# Substitutions in a minibinder against a ribonuclease P protein

Target, the ribonuclease P protein component from the Parcubacteria group: MLPFKNRIKKEKDFRKVFNAGKFVSLDFVSIKFSSNNLAETRFGFIVSKKVSKKAVTRNRLKRIFREQTRLNLKNIKPGLDVVVIVKSSQITSVEARRILLELFKRANILNQ

Starting binder, a 76-residue minibinder: NKEKVEKLLQILKPYVDKVAEDLKKEKNPNEEDIEMMEMFLDDILEDLLEDYKFSEEEAEYIKKEAFKRFRKVLSQ

Structure prediction before any mutation:
């Protein structure tokens, strides 16, 4: 479970990142991110209805990406709001881990 | 469990109302704005539901009721 301090909870903050954040994409997964001036980096997760009409499928994808983010929290720079956008239903947990790490690296949001 | 479902819905109601009211206040939302906020709400609801052991049907019902409330407040 992603800790509360690492979750985007306000619609205003989510809209700011989603509409105006920097953008990086790989293998049907994108991130949008911007500075938040807080001590913690926060995350939101989206799966479009275009990916699947089935809510259960979209929820499973969100859980996969949320868990992989949680497992990497210690390696992530503080002070960012990040929205993870999933555009394919064909992504396994192993693939999600690889894709997220590479996206975080390309976005320069990993420590070291 | 029906009672547990209804209890959670009562807890969610003021939060959902707040999200809808804040969207109305910031600008005149179009359908794209509304869908974006529903994706945000879906993320929040999934995060909350991870702590519960609802069936898929119960979880879907909770979400549908929350989205129904959200759109109701937007239309007011």
């Amino acid at each position: 479970m992603l800790p509360f301090k690492n979750r985007i909870k306000k619609e205003k903050d989510f809209r700011k990142v989603f509409n105006a954040g920097k953008f990086v994409s790989l293998d049907f997964v994108s991130i949008k991110f911007s500075s938040n001036n807080l001590a913690e980096t926060r995350f939101g997760f989206i799966v479009s209805k275009k990916v699947s009409k089935k809510a259960v499928t979209r929820n499973r994808l969100k859980r996969i990406f949320r868990e992989q983010t949680r497992l990497n929290l210690k390696n992530i720079k503080p002070g960012l709001d990040v929205v993870v956008i999933v555009k394919s239903s064909q992504i396994t947990s192993v693939e999600a881990r690889r894709i997220l790490l590479e996206l975080f690296k390309r976005a320069n949001i990993l420590n070291q | 469990n029906k009672e547990k479902v209804e209890k959670l819905l009562q807890i969610l109601k003021p939060y959902v109302d707040k999200v809808a009211e804040d969207l109305k206040k910031e600008k005149n939302p179009n359908e794209e704005d509304i869908e974006m906020m529903e994706m945000f709400l879906d993320d929040i609801l999934e995060d909350l539901l991870e702590d519960y052991k609802f069936s898929e049907e119960e979880a879907e019902y909770i979400k549908k009721e929350a989205f129904k409330r959200f759109r109701k407040v937007l239309s007011q």

On the target, the site includes helical residues E11, F14, R15 and F18, another helical stretch carrying A55, R58, N59, K62 and R66, and a strand from F43 to I46. Loops contribute M1, L2, F4, R7 to K10, V47, S48 and K50.

All structures and binding outcomes here are computational predictions, not assay results. Each mutant is compared with the parent sequence, meaning the best design so far. The first parent is the starting binder, which has no reliably predicted position on the target.

## F40H

Problem. Is it true that F40H, in binder helix 2, would leave predicted binding unaffected?

Solution. Yes, essentially unaffected. Histidine offers a smaller, more polar ring than phenylalanine, but neither version docks convincingly, so there are no dependable contacts to compare. The parent keeps F40.

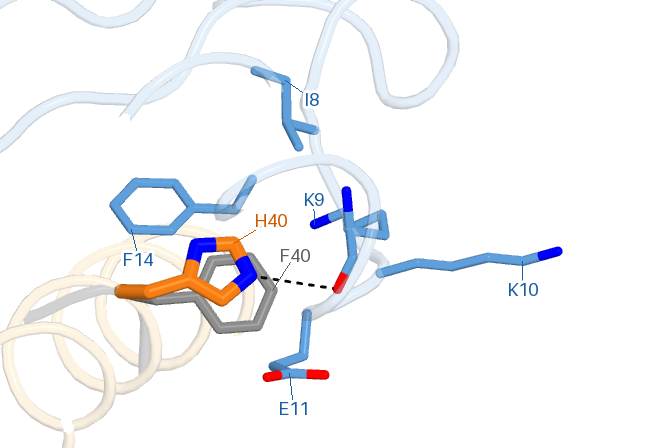
F40H near target K9, E11 and F14, with the old side chain gray, the new one orange and the target's residues blue. In every panel, a dashed line is a polar contact in that particular model; only those that persist from model to model count as bonds in the text.

## D42E

Problem. Would D42E, also in helix 2, strengthen the binder's modelled grip?

Solution. No, predicted binding stays roughly where it is. Glutamate carries the same negative charge slightly farther from the backbone, but the binder's placement remains uncertain. The substitution is not kept.

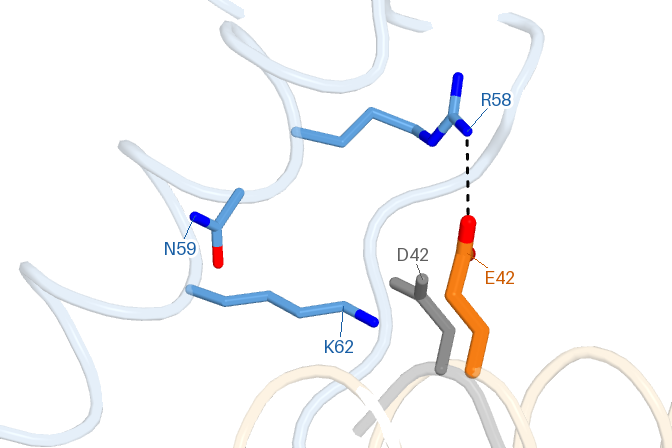
D42E with target R58, N59 and K62.

## M36E

Problem. Predicted to be weaker or stronger: the binder with M36E in helix 2?

Solution. Neither. Trading a flexible hydrophobic side chain for an acid might suit a site rich in lysine and arginine, yet no definite binding arrangement emerges. M36 stays.

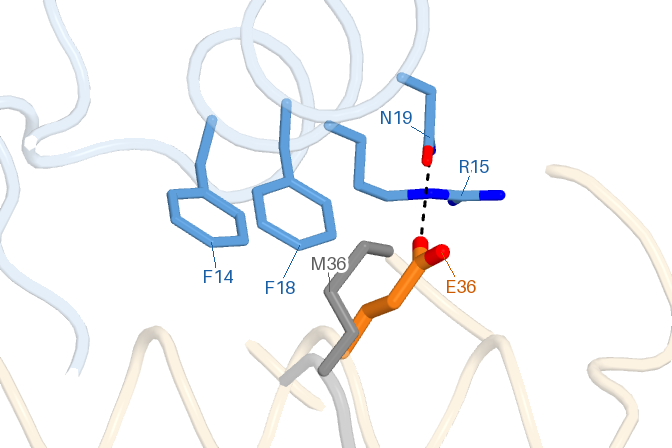
M36E with target F14, R15, F18 and N19.

## M37R and A59E

Problem. Is it true that M37R in helix 2, together with A59E in helix 3, would leave predicted binding unaffected?

Solution. No, it rises greatly, and the binder now docks in a defined way. Its R37 lies against target E11 and R15, forming a salt bridge with E11 despite the nearby positive charge of R15. Its E59 forms a salt bridge with target R63.

Complementary charges at separate spots plausibly fix the binder's orientation, though this mutant cannot divide the credit between them. Both substitutions enter the parent sequence.

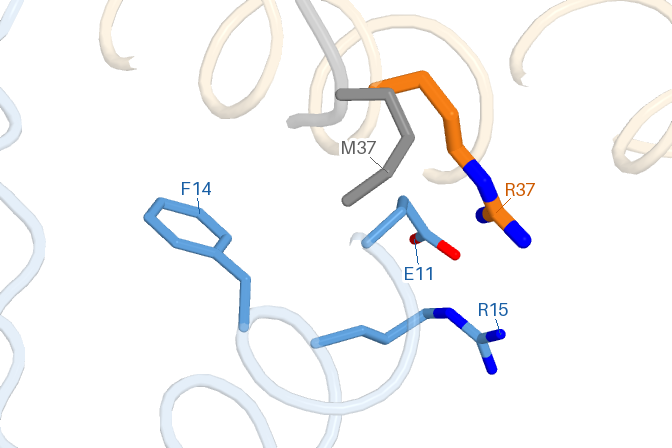
M37R with target E11, F14 and R15.

## E50Q

Problem. Would E50Q, in helix 2, strengthen the predicted grip?

Solution. No, it stays about level. Binder E50 rests against target R63 and forms a salt bridge with target R66. Neutral glutamine preserves the R63 contact but gives up the bridge, which apparently contributes little in this arrangement. The parent retains E50.

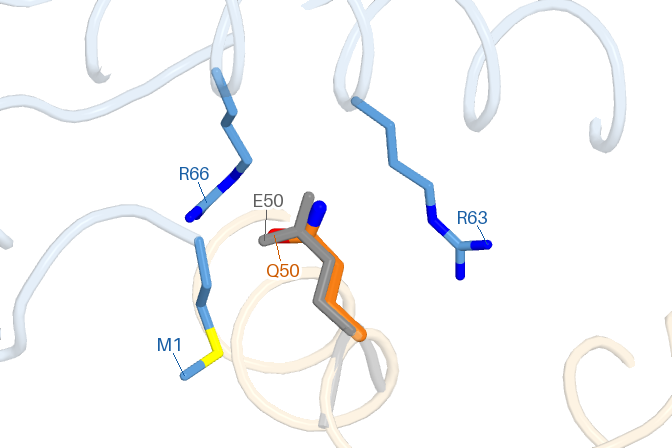
E50Q with target M1, R63 and R66.

## I44E

Problem. Weaker or stronger in the prediction: the binder with I44E in helix 2?

Solution. Weaker. Binder I44 nestles against target K9, whereas glutamate finds no lasting partner. Binder E38 and E50 gain salt bridges to target K49 and R7, but binder R37 and M39 lose touch with target R15 and F18, respectively.

A neighbouring lysine does not guarantee a home for an acid. Its long hydrocarbon stem can also serve as a packing surface, which is probably how isoleucine uses it. I44 stays.

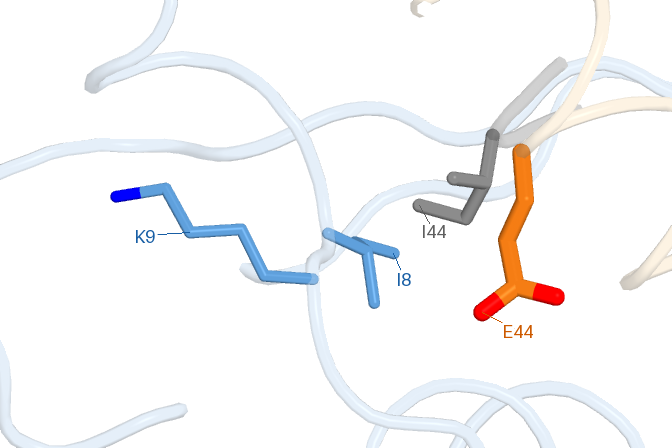
I44E with target I8 and K9.

## E59K

Problem. Is it true that E59K, in helix 3, would leave modelled binding unaffected?

Solution. No, it drops. The salt bridge from binder E59 to target R63 gives way to a pair of neighbouring positive charges. Binder R37, E46 and E56 also lose contact with target R15, K62 and V56, respectively. Repulsion replacing attraction is the likely cause, and the parent keeps E59.

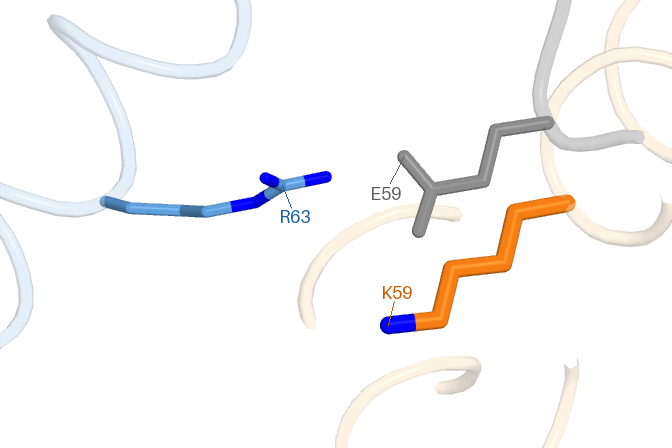
E59K with target R63.

## D47G

Problem. Would D47G, in helix 2, strengthen the computed grip?

Solution. Yes, it strengthens predicted binding. Binder D47 forms salt bridges with target R7 and R66, while glycine only grazes target F4 and R7. The binder repositions: its Y15 gains a hydrogen bond to the backbone of target E11, its V19 meets that same residue, and its M39 reaches target S48. Binder M36 leaves target F14 and R15, and binder M39 leaves target F18.

The local contacts alone do not explain the gain, especially as glycine usually destabilizes helices. Removing the side chain may let the whole helix settle more favorably. D47G joins the parent sequence.

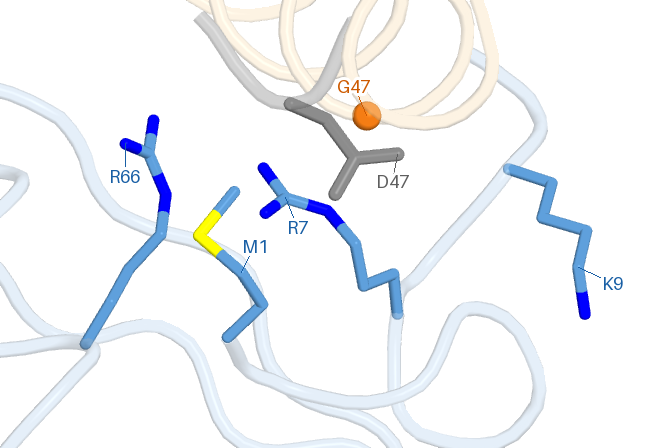
D47G with target M1, R7, K9 and R66.

## R37M

Problem. Predicted to be weaker or stronger: the binder with R37M, restoring methionine in helix 2?

Solution. Much weaker. Methionine touches target E11 and F14 but cannot reproduce arginine's salt bridge with E11. Binder Y15 and V19 also let go of target E11, and the binder's acidic D22 ends up near it.

This reversal isolates position 37. In the present parent, pairing with target E11 appears to matter far more than avoiding the like charge of target R15. R37 stays.

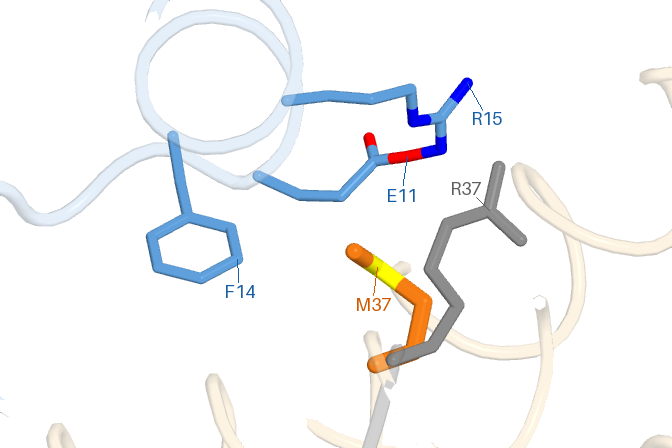
R37M with target E11, F14 and R15.

## D42W

Problem. Is it true that D42W, in helix 2, would leave predicted binding unaffected?

Solution. No, it falls sharply. Binder D42 forms a salt bridge with target K62, and with tryptophan there the binder no longer has a credible docked position. A bulky, uncharged ring probably suits this basic patch poorly, although lost charge and added size cannot be separated. The mutant is dropped.

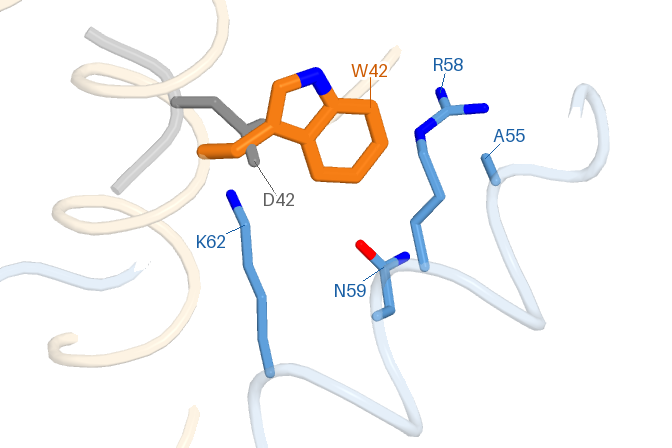
D42W with target A55, R58, N59 and K62.

## Y15E

Problem. Would Y15E, in helix 1, strengthen the modelled grip?

Solution. No, predicted binding hardly moves. Like the tyrosine, binder E15 hydrogen-bonds to the backbone of target E11. A salt bridge also appears between binder D22 and target R15, without clear benefit. The aromatic ring seems dispensable, but the parent keeps Y15.

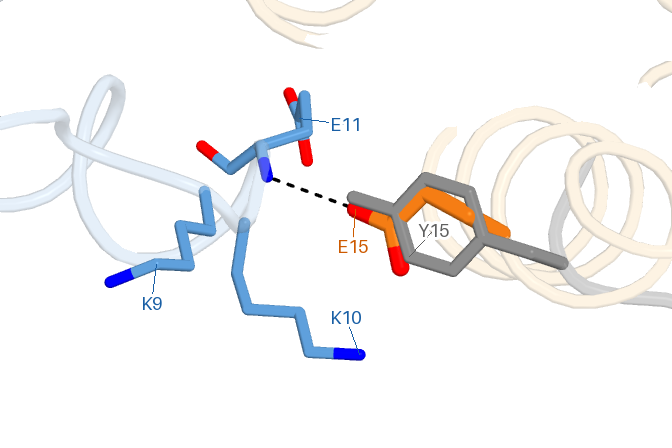
Y15E with target K9, K10 and E11.

## D43I

Problem. Weaker or stronger in the model: the binder with D43I in helix 2?

Solution. Much weaker. Binder D43 fits against target F14, G44 and F45, hydrogen-bonds to the F45 backbone, and forms salt bridges with target K62 and R66. Isoleucine touches target F14, G44 and I46 but makes none of those polar interactions. The binder shifts, and its Y15 and V19 lose hold of target E11.

Despite the aromatic neighbours, this spot seems to call for a compact acid. D43 stays.

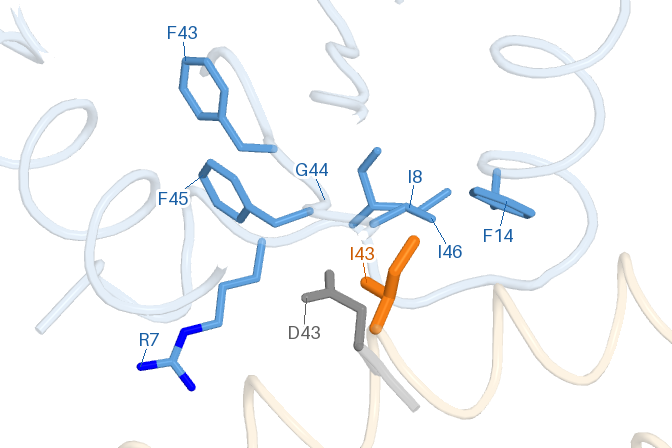
D43I with target F14, G44, F45 and I46.

## D43Y

Problem. Is it true that D43Y, at the same helix 2 position, would leave computed binding unaffected?

Solution. No, it drops steeply. Tyrosine hydrogen-bonds to the backbone at target I8 and F43 and lies against target I8, F14, G44 and F45. However, the aspartate's salt bridges and its hydrogen bond to target F45 disappear. The binder moves, drawing its F40 away from target R15 and F18.

Taken with D43I, this suggests that neither packing nor alternative hydrogen bonds can replace a small, negatively charged group here. The parent is unchanged.

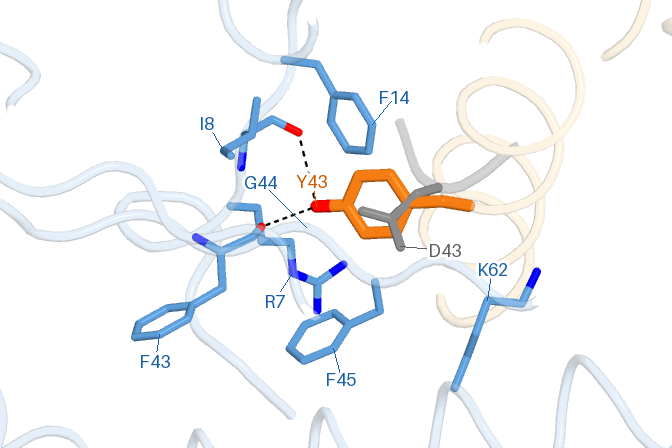
D43Y with target I8, F14, F43, G44 and F45.

## E32R and F40L

Problem. Would E32R and F40L, made together in helix 2, strengthen the predicted grip?

Solution. No, they weaken it greatly. Binder E32 has no persistent partner, while R32 gains a hydrogen bond to target N19. Binder F40 spans target E11, F14, R15, F18 and I46, but the smaller leucine reaches only E11 and F14. Binder I44 also loses target K10 and E11, and new salt bridges from binder E46 and E59 to target R63 do not compensate.

Losing the broad aromatic contact is a plausible cause, but neither substitution is tested alone. The earlier F40H mutant offers little guidance because its parent has no defined placement. Neither change is kept.

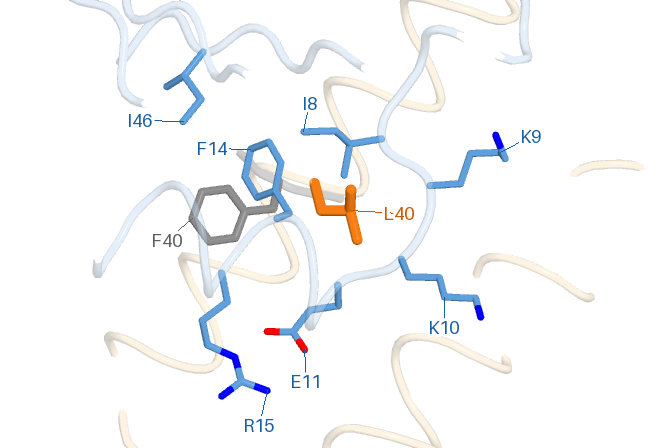
F40L with target E11, F14, R15 and I46.

## Y15H

Problem. Predicted to be weaker or stronger: the binder with Y15H in helix 1?

Solution. Neither. Histidine loses the tyrosine's hydrogen bond to the backbone of target E11 and makes no consistent contact of its own. Since Y15E keeps that bond and fares similarly, the bond itself appears to add little. Y15 remains.

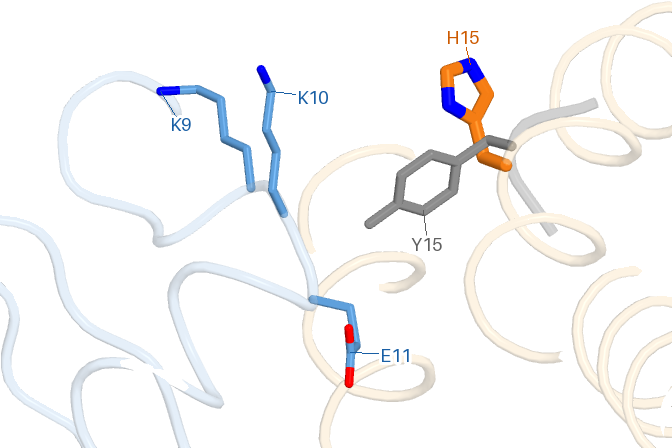
Y15H with target K9, K10 and E11.

## D42E in the current parent

Problem. Is it true that D42E, now made in helix 2 alongside M37R, D47G and A59E, would leave predicted binding unaffected?

Solution. No, it rises. Binder D42 forms a salt bridge with target K62 alone, whereas E42 pairs with both R58 and K62. The extra methylene probably supplies the reach while preserving the charge that tryptophan lacks.

The same substitution makes no appreciable difference in the starting binder, which suggests that extra reach helps only once the helix is positioned. D42E enters the parent sequence.

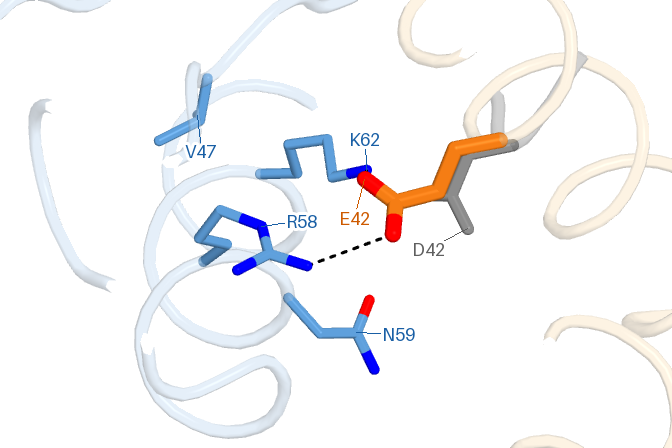
D42E with target V47, R58, N59 and K62.

## E56D

Problem. Would E56D, in helix 3, strengthen the computed grip?

Solution. No, predicted binding remains much the same. Neither glutamate nor the shorter aspartate maintains contact with the target, so shortening this side chain presumably leaves the interface undisturbed. The parent keeps E56.

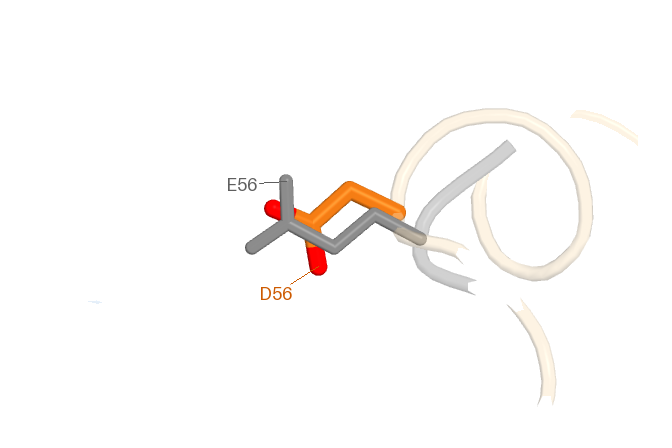
E56D, with no target residue close enough to be drawn.

## The resulting binder

The best design carries M37R, D42E, D47G and A59E. It is predicted to bind far better than the starting binder, with a confidently modelled interface.

Final sequence: NKEKVEKLLQILKPYVDKVAEDLKKEKNPNEEDIEMREMFLEDILEGLLEDYKFSEEEEEYIKKEAFKRFRKVLSQ

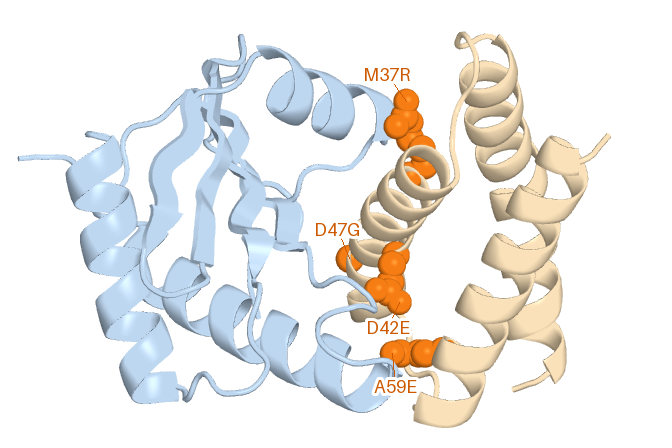
The whole final complex, with the target pale blue, the binder pale orange and the side chains that differ from the start shown as orange spheres.

## What this target wants from a binder

The predictions favor an interface carried mainly by binder helix 2, with acids facing the target's basic residues. At binder position 43 they favor aspartate, which in the final model bonds to the backbone of target F45 and pairs with target R7 and R66. At position 42 they favor glutamate, long enough to reach target R58 and K62. Binder E46 adds salt bridges to target K62 and R66, and binder E50 to target R7. The favored positive charge is binder R37, opposite target E11.

Hydrophobic side chains complete the modelled interface. Binder F40 covers the patch around target F14, F18 and I46, although its individual importance is inferred, and binder I44 lies along target K9 to E11 and F14. Binder M36, M39 and L48 meet target F18, I46 and F4, respectively. Glycine is favored over aspartate at binder position 47, possibly because it leaves room, while positions 15 and 56 tolerate the changes tried.

The predictions argue against methionine at binder position 37, tryptophan at 42, isoleucine or tyrosine at 43, glutamate at 44, and the combination of E32R and F40L. They also disfavor lysine at 59, although E59 has no steady partner in the final model. Overall, they favor acids placed where they fit and reach a partner, with hydrophobic packing preserved beside them.